# Design review: a minibinder against an Actinomycetes pyridoxamine 5'-phosphate oxidase N-terminal domain-containing protein

Target sequence: MAKSVITRITDAFYDRMRSKSAWSSATAEPVLGFDGLDGHKYALLTTYKRNGDPVPSPVWFGRSDGRLYFTTEATSPKVARMRNNPHVRIAPCAVNGKPLGSPAEGTARVLPPDEIAAAESVIAANYGSARKAYEAFGRATSVSTAYIEVTPTIGTPGT

Starting binder, 87 residues: SEEEEKEKKKKEALKEAKKIILEILKELFEDDPEKFKEIEKDVKKFNREELLELVINMKKPKGKPVPLPEFVLGILGAPEYLLKKFD

The site centered on the target's N-terminal helical region, where Val5, Ile6, Ile9, Phe13 and Met17 offered a hydrophobic surface bordered by Arg16. It extended to target Pro58, Trp60, Lys78 and Tyr134.

All structures and binding effects were computed, not measured. Each design was compared with the reference, the best design up to that point. Residues belong to the binder unless identified as the target's.

## Design 1

Modelling of Phe29Asp/Phe46Ile/Lys62Met indicated impaired binding. In the reference, Phe29 lay against target Ala12 and Arg16, Phe46 covered target Val5, Ile6 and Ile9, and Lys62 paired with target Asp11. The variant could not be placed reliably, perhaps because it gave up aromatic packing and a salt bridge together.

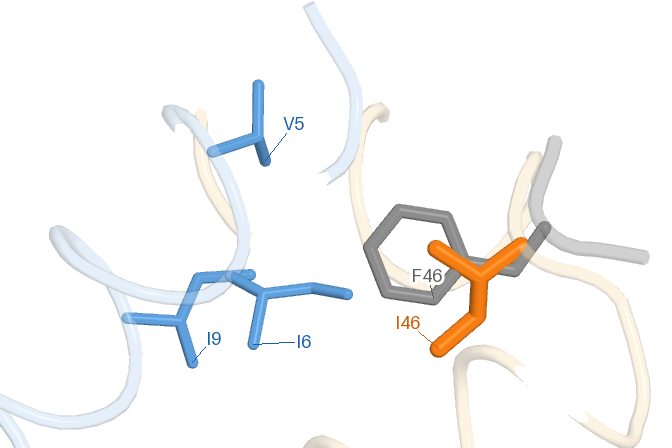
Phe46Ile overlaid on the reference pose near target Val5, Ile6 and Ile9, with the old side chain gray, the new one orange and target residues blue. These views use one predicted model apiece and draw its polar contacts as dashes; the description keeps to bonds found in a majority of the models.

## Design 2

The predicted outcome of Leu28Ala/Pro61Lys was essentially no change in binding. In helix 1, Ala28 kept target Phe13 and the backbone hydrogen bond to target Arg16, but lost leucine's packing against target Arg16 and Met17. Loop residue 61 still met target Tyr14. New contacts elsewhere, including Ile20 with target Trp60, may have compensated.

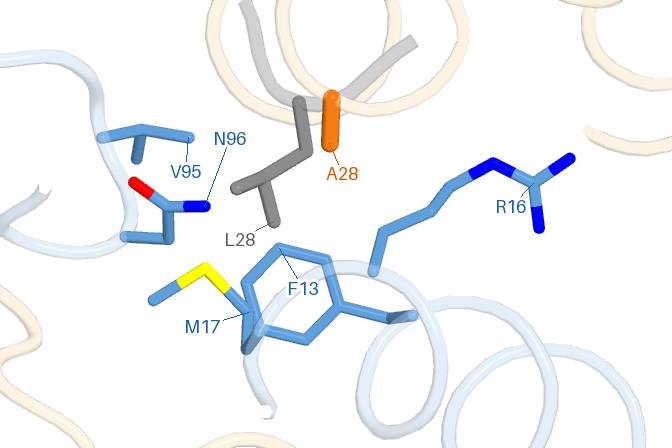
Leu28Ala beside target Phe13, Arg16 and Met17.

## Design 3

With Leu28Gln/Met58Glu/Ile75Leu, the binder was predicted to bind about as tightly. The now polar positions 28 and 58 both lost target Phe13, while Leu75 in helix 4 kept target Tyr134 and added target Trp60 and Ala133. The binder shifted and gained contacts around target Phe137, possibly offsetting the losses. The starting design remained the reference.

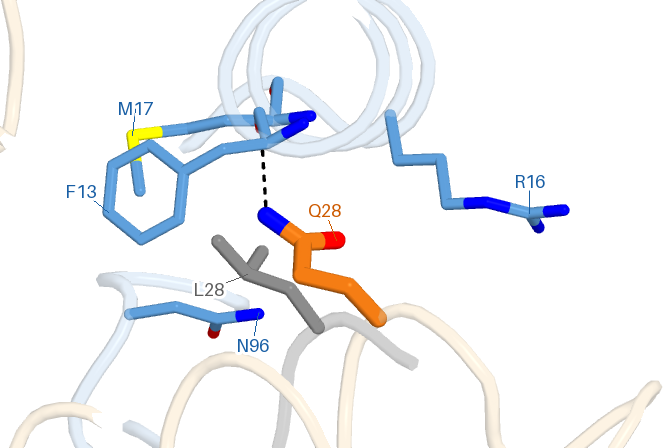
Leu28Gln near target Phe13, Arg16 and Met17, with the old binder overlaid on the new pose.

## Design 4

The computed effect of Asp42Glu/Pro65Lys on binding was favorable. Position 42 in helix 2 touched target Val5 before and after, and loop position 65 had no lasting target contact in either form, so neither directly explained the gain. Elsewhere, Leu25 reached target Phe13 and Leu28 reached target Asn96. Both substitutions were carried forward.

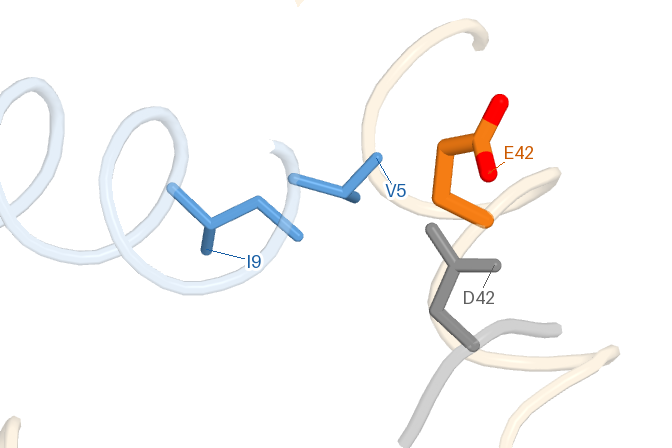
Asp42Glu beside target Val5 and Ile9.

## Design 5

Modelling of Ile24Leu/Met58Leu/Pro61Asn indicated improved binding. Leu58 in helix 3 preserved methionine's contacts with target Phe13 and Tyr14 and added target Thr10. Asn61 packed against target Tyr14 and made a backbone hydrogen bond to it, where proline had only grazed it. Position 24 loosened on target Val95, while Lys64 and Glu70 gained salt bridges to target Asp11 and Lys78, respectively. A better seat around target Tyr14 may have helped. This design became the reference.

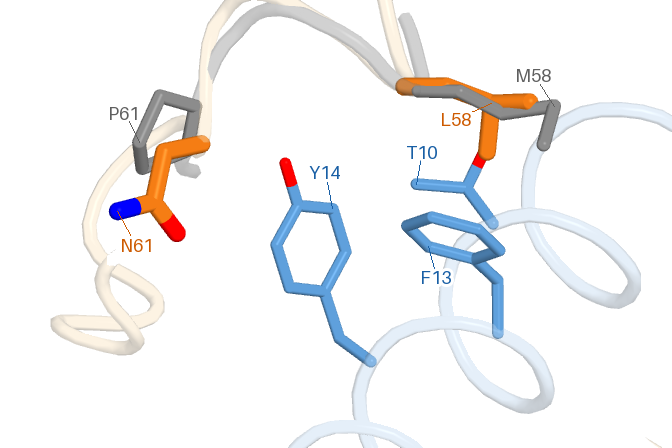
Met58Leu and Pro61Asn beside target Thr10, Phe13 and Tyr14.

## Design 6

The predicted outcome of Leu25Arg/Lys64Arg/Phe71Trp was a large loss of binding. Leu25 had brushed target Phe13, Lys64 had engaged target Asp11 and Tyr14, and Phe71 in helix 4 had nestled among target Tyr42, Pro58, Val59, Trp60 and Val95. No dependable pose emerged. A charge beside the hydrophobic surface and a bulkier ring at 71 were both plausible causes.

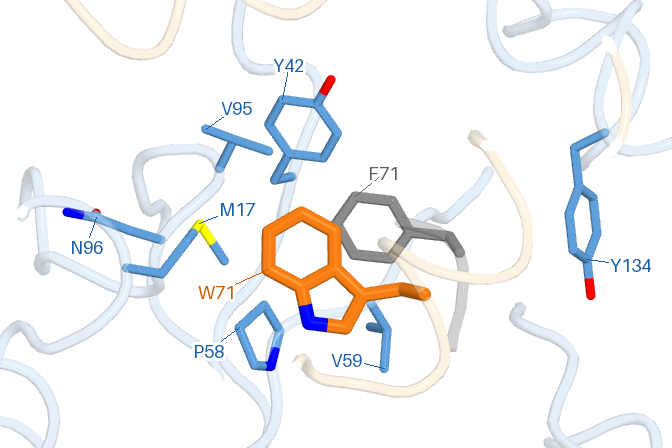
Phe71Trp overlaid on the reference pose near target Tyr42, Pro58 and Val95.

## Design 7

With Val43Tyr/Phe71Trp, the binder was predicted to bind less tightly. Position 43 in helix 2 stayed at the margin of target Ile9. Trp71 gained a hydrogen bond to the backbone of target Pro58 but lost target Val59 and Trp60, and neighboring Glu70 lost packing against target Thr72 and Glu73. The indole probably fitted this pocket poorly, although it was never tested alone.

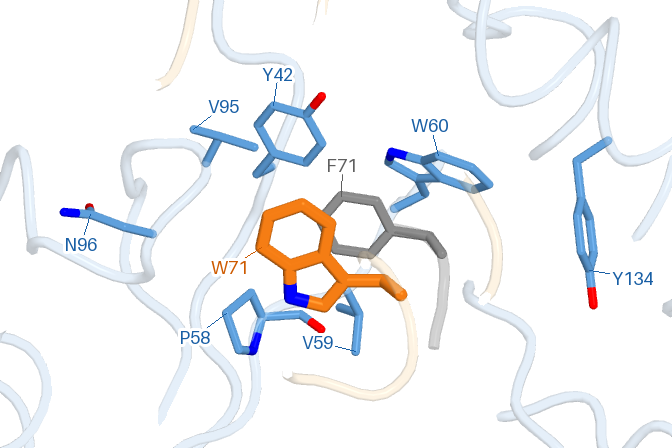
Phe71Trp among target Tyr42, Pro58, Val59, Trp60 and Val95.

## Design 8

The computed effect of Leu28Ala/Gly74Ala on binding was strongly detrimental. Leu28 had spanned target Phe13, Arg16, Met17 and Val95, whereas alanine reached only the first. Ala74 in helix 4 still skimmed target Phe137 but no longer target Tyr134. The binder moved, and Glu27 lost its bonds to target Lys41 and Tyr42. Since design 2 tolerated Leu28Ala, the added methyl at 74 or the changed background may have mattered.

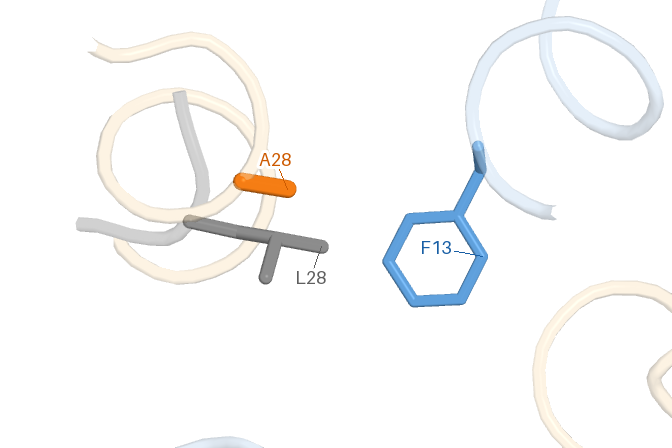
Leu28Ala near target Phe13, with the old binder overlaid on the new pose.

## Design 9

Modelling of Leu24Asp/Leu28Ala/Glu70Tyr indicated severely impaired binding. Glu70 in helix 4 had hydrogen-bonded to target Thr72 and the backbone of target Glu73, and formed a salt bridge with target Lys78. Tyrosine could not supply that charge, and helix 1 lost hydrophobic bulk facing target Phe13 and Val95. Either could have contributed, but there was no trustworthy pose to inspect.

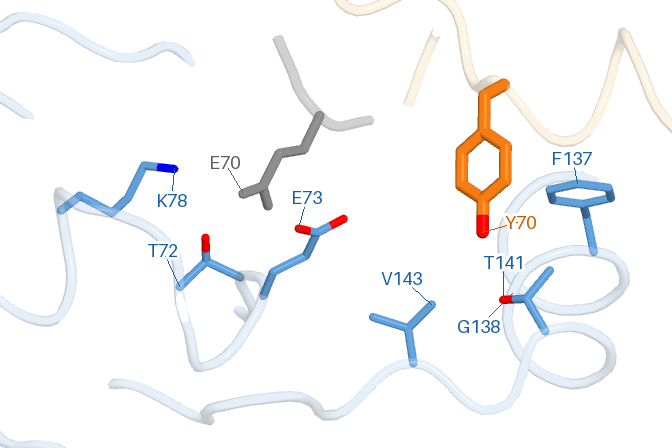
Glu70Tyr overlaid on the reference pose near target Thr72, Glu73 and Lys78.

## Design 10

The predicted outcome of Leu28Ala/Glu70Leu/Gly74Ala was a large loss of binding. This design repeated the substitutions of design 8 and also removed the carboxylate serving target Thr72 and Lys78. Its placement was uncertain, and because design 8 had already fared badly, the cost of Leu70 remained unclear.

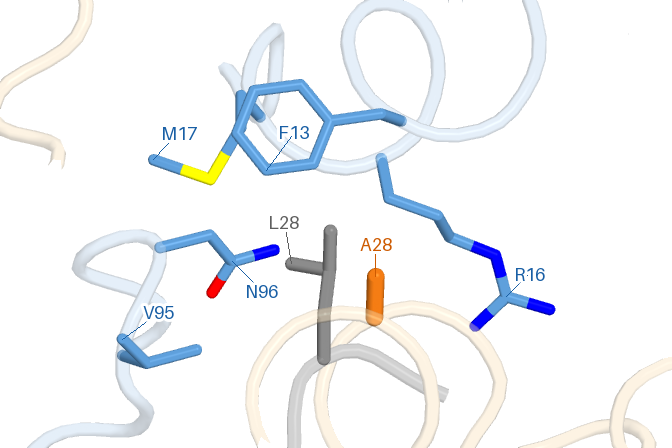
Leu28Ala overlaid on the reference pose near target Phe13, Arg16, Met17 and Val95.

## Design 11

With Asp31Gln/Leu58Val/Val66Gln, the binder was expected to bind less tightly. Gln31 lost aspartate's salt bridge to target Arg16, and Gln66 kept target Arg18 but lost valine's packing against target Tyr14 and Met17. Val58 retained all of leucine's partners, making the two loop substitutions the likelier causes.

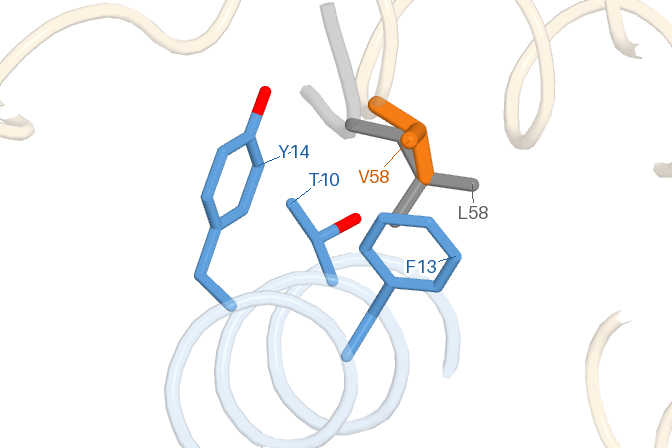
Leu58Val beside target Thr10, Phe13 and Tyr14.

## Design 12

The computed effect of Lys64Ala/Pro69Met on binding was detrimental. Ala64 lost the salt bridge to target Asp11 and the packing against target Tyr14. Position 69 left target Met17 and Pro58 for target Phe13 as the binder changed position. The lysine's charge and the proline's rigidity may both have helped seat this loop.

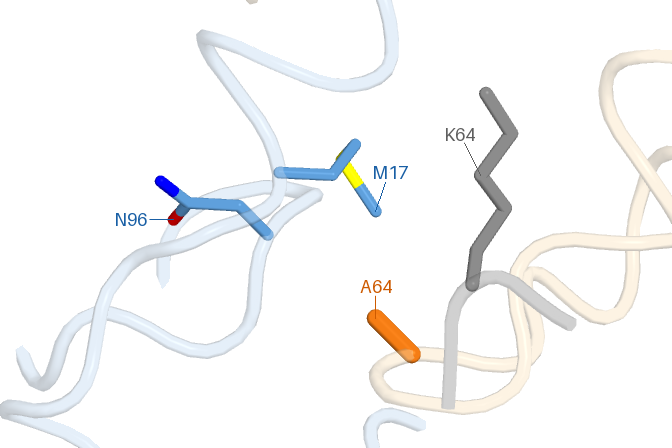
Lys64Ala near target Met17 and Asn96, with the old binder overlaid on the new pose.

## Design 13

Modelling of Leu25Phe/Lys44Glu/Phe71Leu indicated greatly improved binding. Phe25 in helix 1 packed against target Ile9 and Phe13, where leucine had only brushed the latter. Leu71 kept every pocket partner except target Val59, Val72 gained target Phe13, and position 44 stayed off the interface. Fuller coverage of the hydrophobic surface and an easier fit at 71 were plausible, though inseparable, explanations. This design became the reference.

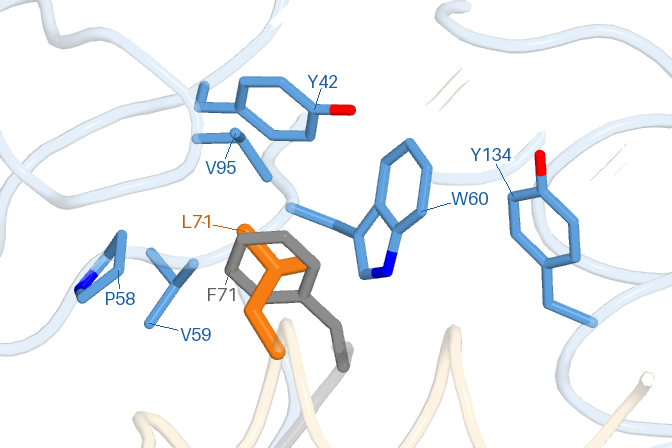
Phe71Leu among target Tyr42, Pro58, Val59, Trp60 and Val95.

## Design 14

The predicted outcome of Glu42Met/Lys59Leu/Lys60Phe was weaker binding. Met42 kept target Val5 and added target Ile9, while Leu59 and Phe60 only grazed target Tyr14. The contacts did not explain the loss, though trading charges for probably exposed hydrophobic groups may have been unfavorable.

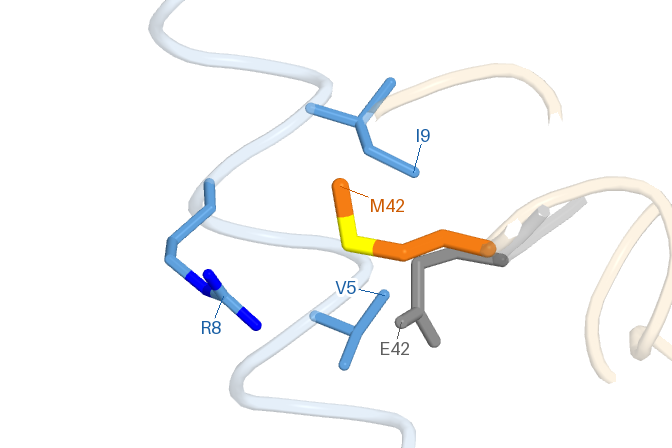
Glu42Met beside target Val5, Arg8 and Ile9.

## Design 15

With Glu53Phe/Asn57Phe/Tyr81Phe, the binder was predicted to bind far less tightly. Glu53 and Asn57 in helix 3 had rested on target Ile6, and Tyr81 in helix 4 on target Phe137. The new rings may have crowded target Ile6, but the variant gave no reliable pose to confirm it.

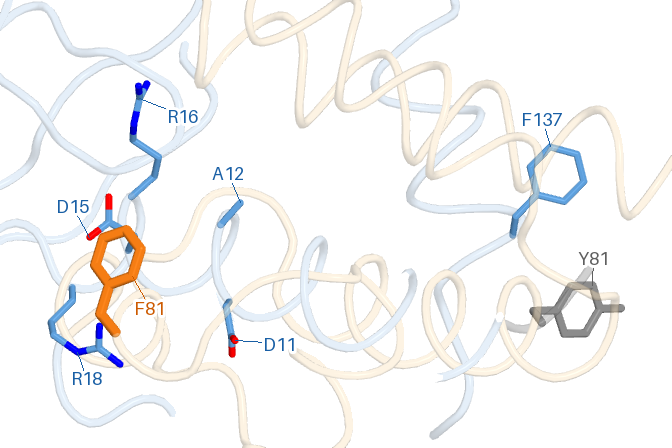
Tyr81Phe overlaid on the reference pose, with target residues including Arg16 and Phe137.

## The best design and what the target wants

Design 13 was the best overall, with much better predicted binding than the start and a confidently modelled interface. It carried Ile24Leu/Leu25Phe/Asp42Glu/Lys44Glu/Met58Leu/Pro61Asn/Pro65Lys/Phe71Leu.

Final sequence: SEEEEKEKKKKEALKEAKKIILELFKELFEDDPEKFKEIEKEVEKFNREELLELVINLKKNKGKKVPLPELVLGILGAPEYLLKKFD

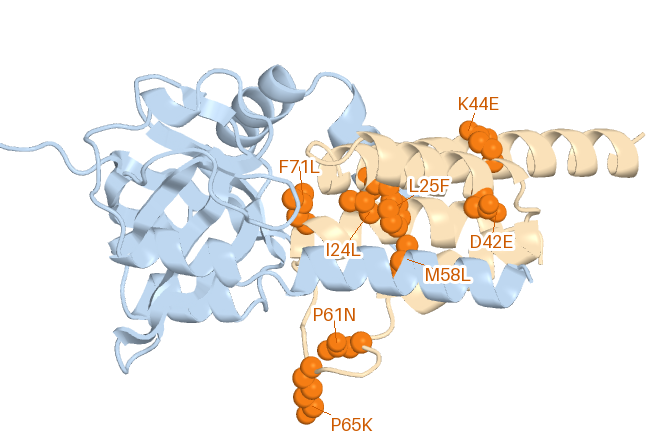
The final complex, with the target pale blue, the binder pale orange and side chains that differ from the start as orange spheres.

The predictions favored hydrophobic coverage of the target's N-terminal helical region by aromatic Phe25, Phe29 and Phe46 and aliphatic Leu28, Leu58 and Val66, with Pro69 against target Met17 and Pro58. In the pocket lined by target Tyr42, Pro58, Trp60 and Val95, they favored a medium-sized hydrophobic residue such as Leu71. Around this core, the best model placed acidic Glu27, Asp31 and Glu70 against target Lys41, Arg16 and Lys78, respectively.

Designs fared worse in the predictions when they included tryptophan at 71, charge at 24 or 25, alanine at both 28 and 74, aromatic rings at 53 and 57, hydrophobic residues at 59 and 60, or loss of the acid at 31 or 70. Every substitution was tested in combination, so these preferences for individual positions remain inferences.